# Mutating a nanobody against Streptococcus PduH

The surface of Streptococcus PduH covered by this nanobody was mostly loops, bordered by short stretches of strand and the end of a helix. It offered aromatic and aliphatic side chains to pack against, with polar side chains and exposed backbone in between.

The PduH target sequence: MTIQLSNKPKIIFYIPKDSETTVFDQVGFGIEEEGIPFEYIQAESVEDVVLTAHRASHESSLLVGIAANKHDIVLHYRNLPKEKYVYRIKQYDGVGNRELRLLGTNAARLVKGVPFNTSSIFDVTF

The starting nanobody, a 114-residue VHH: QVQLQESGGGLVQAGGSLRLSCAASGSSISGYNMGWYRQAPGKQREFVAISINGLIGYAGSVKGRFTISRDNAKNTVYLQMNSLEPEDTAVYYCNVSRGTNGYWGQGTQVTVSA

Here is the predicted structure of the unmutated complex.
């Protein structure tokens, strides 16, 4: 049982209310392997996944947010403008475990300030 | 704790150049993400440039004219501003952040005359 008694620093990861967290296990493993805590938050809808990831980054004291809708997953950072996400995986159902795990790794590395591991599957805005 | 102090602003004619500096004191900012923002009178603060883990981004209105950089030995962030236009007139702020730590400078005025 996880006891949350305070606003501990963590990455915030919004997912659709009707999604099982196990769909995103590889992302979570990537985050945890880098030693950074995160929390899933189930939302009623994630219509604008980019905006939701940006909101998550503002709710995170680690400044890093992730959101998934039914098709895409977005990594965002509080100090970016809403439309300029860090990385996006489009249609993650068709993406292998390695790339999903790598997105989580990069979310944690964003917290730590260390270089990203890049992948051609990541969509970028800059 | 880190304190940031911007400098290098001033009055410049359109087409000119300025280099803004953001000197950090208190702790090293090596490994911090860094950014520049600006606020014109009566407007909301807007994004100018950012460096996140080596990924560098610019606002569309400044891309190709402005360059963000860092000198870790001097614990300083820079914004090189070329081909300045009157629309670039604003107070410019720097920001650094990593993990739970985020800091803002107090700003430096840039005024670009026609």

All structures and binding outcomes here were predicted by computer, and none was measured. Residues are numbered sequentially along each chain, without an antibody numbering scheme. A script chose the mutations, all in the binder, and each variant was built on and compared with the incumbent, the best design up to that point.

## I50Q + I52P + N53H

All three positions lay in CDR2. I50 rested on target N79 and L80, and I52 on Y77, L80 and L110. N53 hydrogen-bonded to the target backbone at R109 and V114 while touching L110, G113 and F116.

The variant was predicted to bind much more weakly, and no reliable pose emerged. Hydrophobic packing, loop shape and hydrogen bonding could all have suffered.

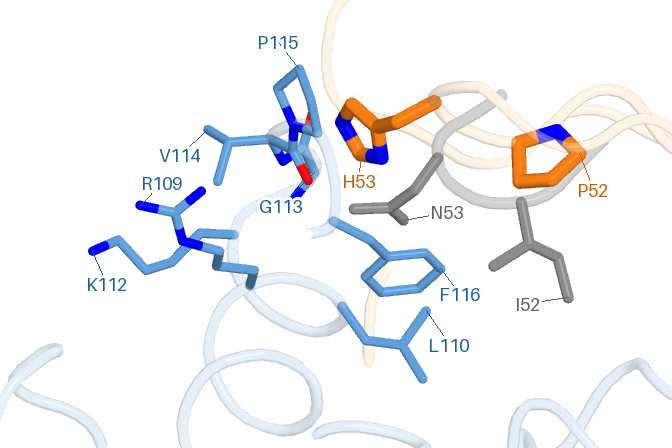
N53H and I52P laid onto the earlier pose near target R109, L110, V114 and F116, with old side chains gray, new ones orange and target residues blue. These views use one predicted model apiece and draw its polar contacts as dashes; the discussion ignores those that don't recur across predictions.

## N53V

This mutation alone replaced the binder amide that bonded to the backbone of target R109 and V114.

Predicted affinity fell sharply. Valine lay against target G113, V114 and P115 without either hydrogen bond, and binder S97 lost its bond to target N79. Binder N33 gained one to the L110 backbone, apparently too little compensation. Exposed backbone needs a polar partner, which valine cannot supply.

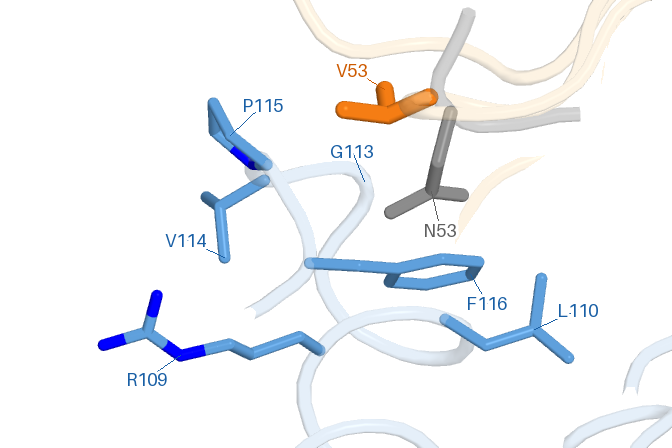
N53V with target R109, G113, V114 and P115.

## N53R + S97V + G99E

Here N53 changed along with two CDR3 residues. S97 had hydrogen-bonded to target Y77 and N79, and G99 had paired backbone to backbone with target V111.

The modelled interaction got far weaker, with no dependable placement of the binder. Losing the serine hydroxyl or crowding long, charged side chains against the target could each have contributed.

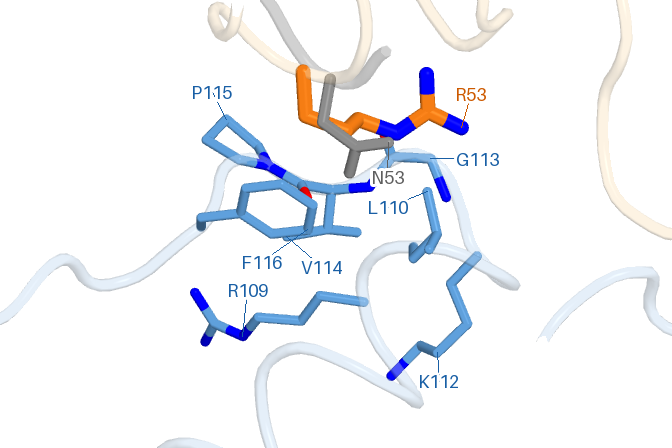
N53R near target R109, K112, V114 and F116.

## I50F

An aromatic ring replaced the binder isoleucine that sat against target N79 and L80.

The result was a poorer predicted binder. F50 kept L80 but lost N79, suggesting that shape mattered here as well as hydrophobicity.

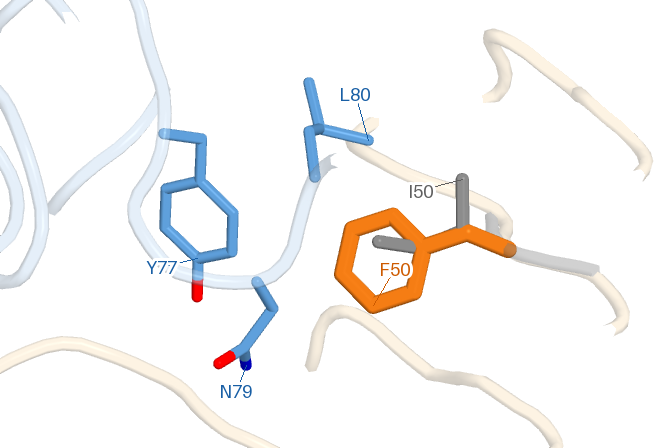
I50F beside target Y77, N79 and L80.

## L55I

L55, in CDR2, nestled against the target aromatics Y87, F116 and F126. Isoleucine has the same size but branches closer to the backbone.

This variant was predicted to bind more tightly and became the incumbent. I55 exchanged Y87 for V124, while binder I50 and I52 both reached target F126 and I52 left L110. Closer packing around F126 may have accounted for the gain.

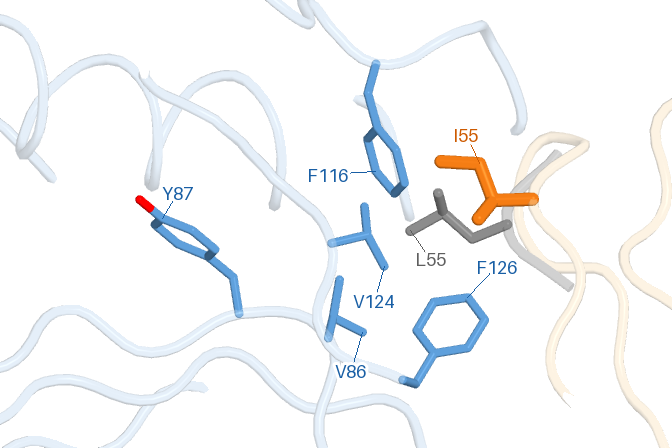
L55I among target Y87, F116, V124 and F126.

## I50H + I56M

Binder I50 now touched target N79, L80 and F126, whereas I56 only grazed F126.

The pair was computed to be strongly unfavorable, and the pose shifted. H50 hydrogen-bonded to target Y87 and lay against F116 and F126, while M56 paired with the F116 backbone. Binder F47, N53 and I55 lost touch with target K84, L110 and V124, respectively. The new bonds probably did not repay the disrupted packing.

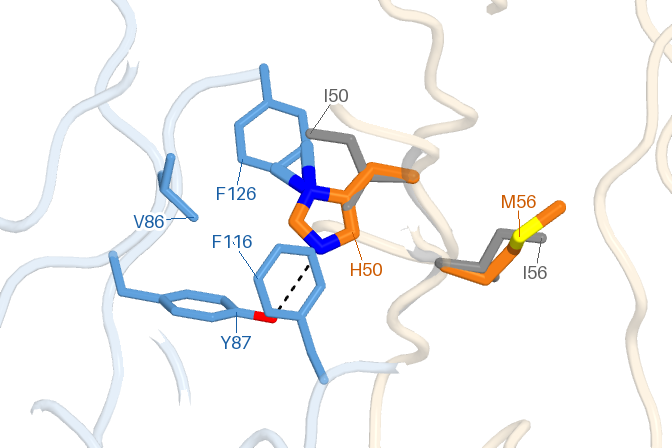
I50H and I56M near target Y87, F116 and F126, with the old binder laid onto the new pose.

## I55T + R98K + G99P

Binder I55 lay on target F116, V124 and F126. R98 brushed Y77, V111 and K112, and G99 made its backbone bond to V111.

Predicted affinity dropped steeply, and the model could not settle on a pose. Threonine offers less hydrophobic surface, and proline restricts the backbone and lacks an amide hydrogen, so several causes were plausible.

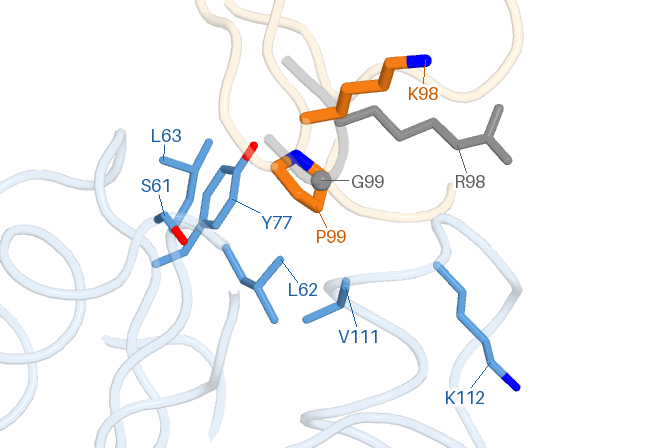
G99P and R98K near target L62, L63, V111 and K112.

## N53S + G57W + G99P

Binder N53 and G99 both bonded to target backbone, while G57, in CDR2, made only glancing contact with target F126.

This was a much poorer predicted binder. S53 kept the bond to V114 but not R109, and P99 touched L62, L63 and V111 without the backbone bond. Binder Y37 also lost its bond to target N79. W57 spread across L80, K84, V86 and F126 and bonded to T125, but any benefit was seemingly outweighed by the losses.

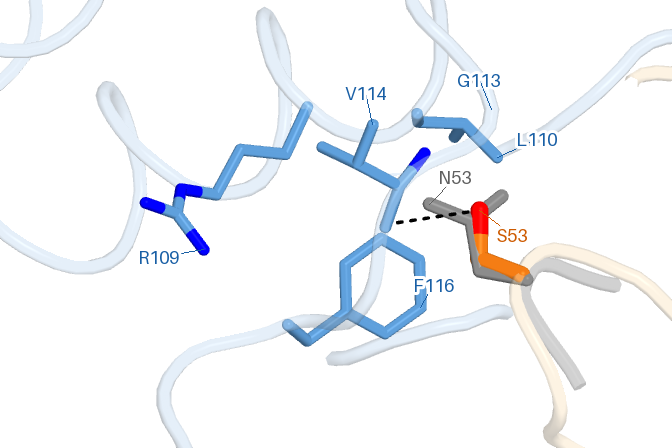
N53S with target R109, G113, V114 and F116.

## I50L + G57A + R98E

Of these binder residues, I50 was well seated on target N79, L80 and F126. G57 skimmed F126, and R98 skimmed Y77, V111 and K112.

The modelled interaction weakened greatly. With no trustworthy pose, there were no contacts to distinguish the charge reversal from the two subtler mutations.

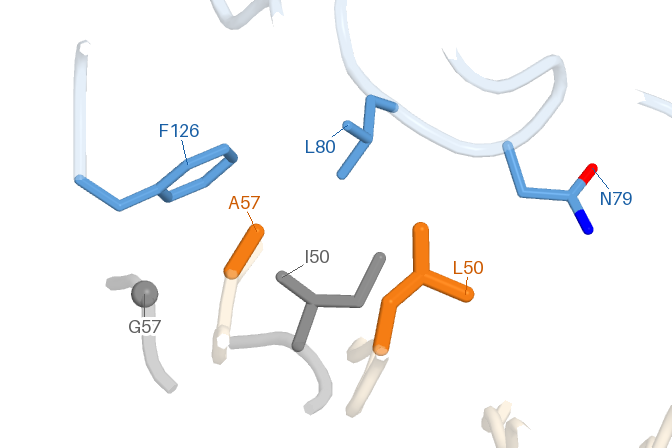
I50L and G57A near target N79, L80 and F126.

## I50Q

This time the glutamine came alone, replacing the binder isoleucine against target N79, L80 and F126.

It was computed to be highly unfavorable and gave no convincing pose. A polar amide probably suited the leucine and phenylalanine poorly, which might also have been enough to explain the earlier triple containing I50Q.

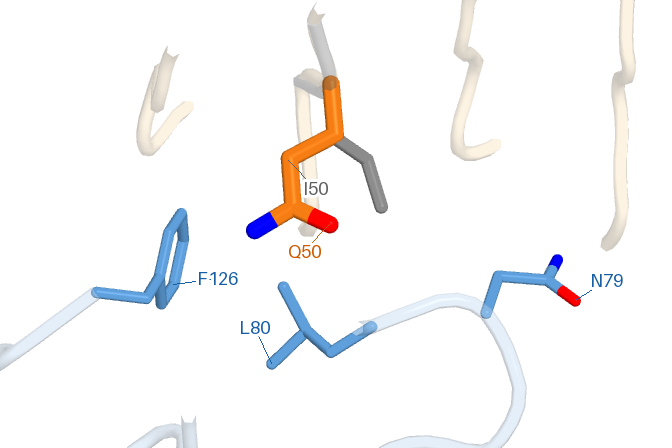
I50Q laid onto the earlier pose beside target N79, L80 and F126.

## N33H + I55L

N33, in CDR1, leaned on target Y77 and hydrogen-bonded to it. I55, which touched target F116, V124 and F126, reverted to leucine.

Predicted affinity increased, making this the incumbent. H33 lay against Y77 and L110 and bonded to the L110 backbone. L55 regained Y87, while binder I50 and I52 let go of F126. The design now differed from the start only by N33H, so histidine accounted for the net gain, perhaps by bridging Y77 and L110.

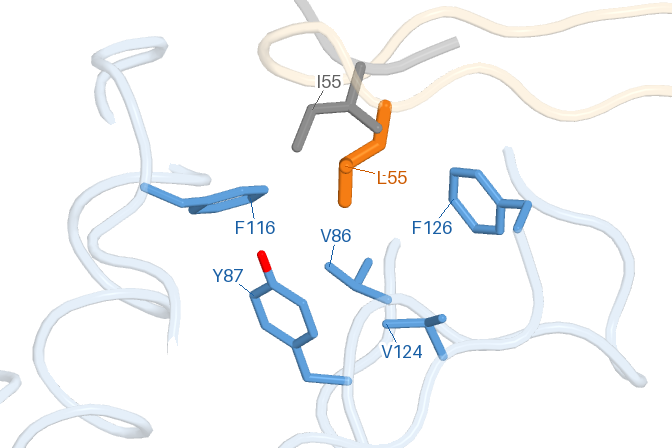
I55L among target Y87, F116, V124 and F126.

## H33F

Phenylalanine replaced the binder histidine that touched target Y77 and L110 and bonded to the L110 backbone.

The variant was predicted to bind far more weakly and had no reliable pose. The larger, wholly nonpolar ring may have been too bulky beside the target backbone.

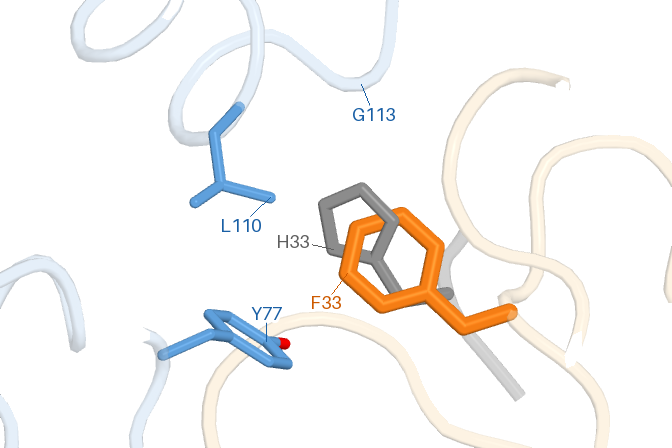
H33F near target Y77, L110 and G113.

## H33F + I52F

The same swap at H33, beside target Y77 and L110, was paired with a ring at binder I52, which then touched target Y77, L80 and F116.

Again the modelled interaction got much weaker, and the pose was uncertain. Because H33F had done this alone, little could be learned about I52F.

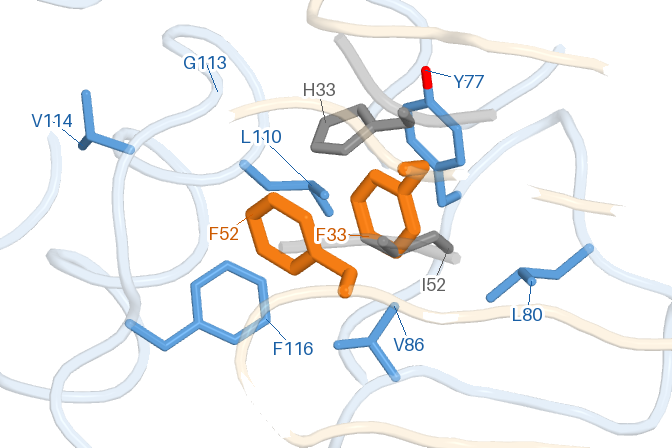
I52F and H33F near target Y77, L80, L110 and F116.

## H33V

A small branched side chain replaced the binder histidine spanning target Y77 and L110.

Predicted affinity was about the same, and the incumbent stayed. V33 touched only Y77, and binder N53 lost target G113. The bond to L110 therefore seemed dispensable, making bulk the likelier problem with phenylalanine. The contacts did not explain how valine matched histidine.

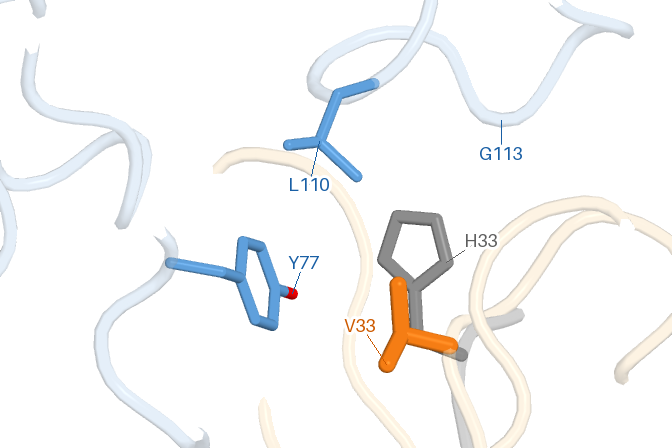
H33V beside target Y77, L110 and G113.

## N53I + G99T

In the incumbent, binder N53 touched target G113 and F116 and bonded to the V114 backbone. G99 still bonded to target V111.

The combination was a far poorer predicted binder. I53 sat on G113, V114 and P115, as valine had, and T99 merely brushed S61, L62, L63 and V111. Binder packing on target Y77, N79 and K84 also thinned. Losing the backbone bonds at both mutated positions was the likely cause.

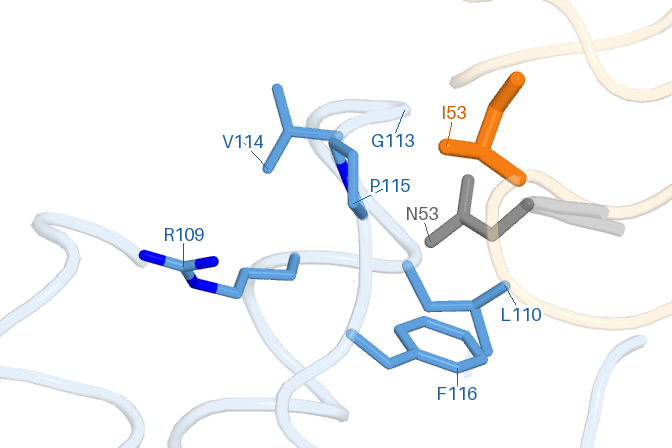
N53I with target G113, V114, P115 and F116.

## I56L + G57F + G102N

Binder I56 and G57 only grazed target F126, and G102, in CDR3, had no consistent partner.

The modelled interaction got stronger, and this variant became the incumbent. F57 covered target L80, K84, T125 and F126, much as tryptophan had. N102 touched L63 and hydrogen-bonded to N79. L56 still only grazed F126, and binder L55 lost target Y87. Filling unused space while keeping the existing hydrogen bonds probably helped, though no mutation was tested alone.

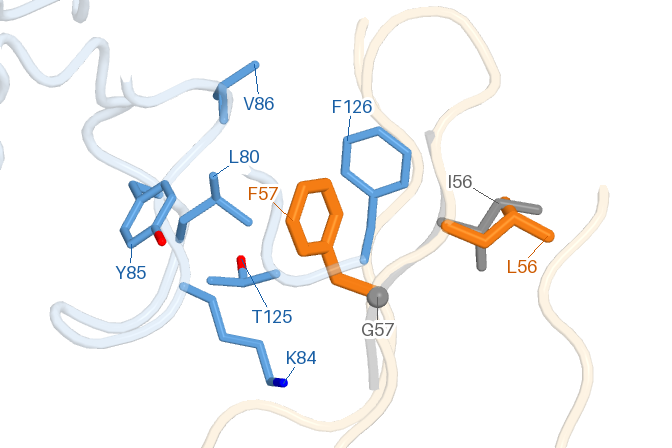
G57F and I56L near target L80, K84, T125 and F126.

## I50L + S97K

Both binder residues met target N79: I50 packed against it and L80, and S97 hydrogen-bonded to it and Y77.

Predicted affinity decreased greatly. L50 added contact with Y77. K97 reached L63 and still bonded to N79, but no longer to Y77, and binder Y37 and N95 both lost their bonds to N79. The long lysine may have disrupted this polar network, although leucine could have shared the blame.

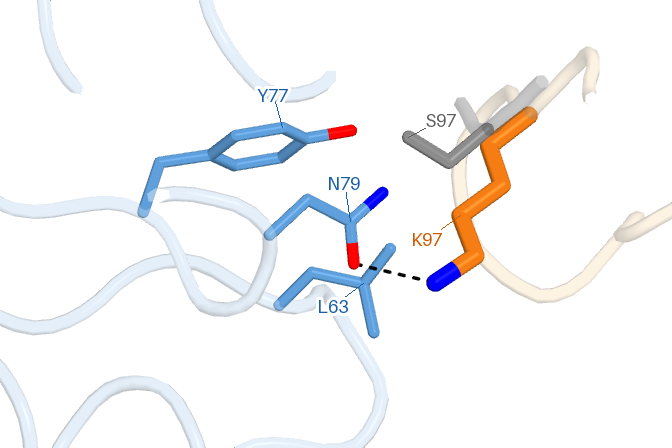
S97K beside target L63, Y77 and N79.

## The resulting design

The best design carried N33H + I56L + G57F + G102N. It was predicted to bind much more tightly than the start, with a confidently modelled interface.

Its sequence: QVQLQESGGGLVQAGGSLRLSCAASGSSISGYHMGWYRQAPGKQREFVAISINGLLFYAGSVKGRFTISRDNAKNTVYLQMNSLEPEDTAVYYCNVSRGTNNYWGQGTQVTVSA

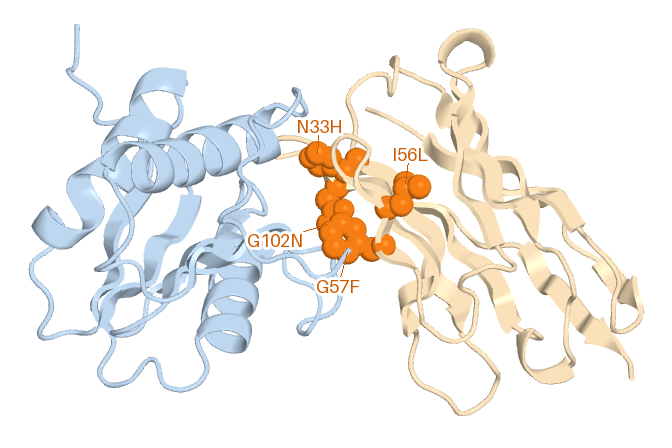
The final complex, with the target pale blue, the binder pale orange and side chains that differ from the start as orange spheres.

## What this target wants from a binder

The predictions favored a polar network around target N79, supplied by binder Y37, N95, S97 and N102, with S97 also bonding to Y77. They favored keeping asparagine at binder position 53 and glycine at 99, which bonded to the target backbone at V114 and V111. Every variant that altered either fared much worse, though only N53V was tested alone.

Against the target's hydrophobic patch of L80, F116 and F126, the preferred binder side chains were aliphatic: isoleucine at 50 and 52, and leucine or isoleucine at 55. Framework F47 covered target P81 and K84. Binder position 57 had room for an aromatic ring, while position 33, beside target Y77, suited histidine or valine.

The clearest mutations to avoid were phenylalanine at 33, phenylalanine or glutamine at 50, and valine at 53. Long side chains at 97 and proline at 99 were also suspect, though seen only in combinations. Overall, the predictions favored adding contacts where the binder had few, while preserving its hydrogen bonds to N79 and the target backbone.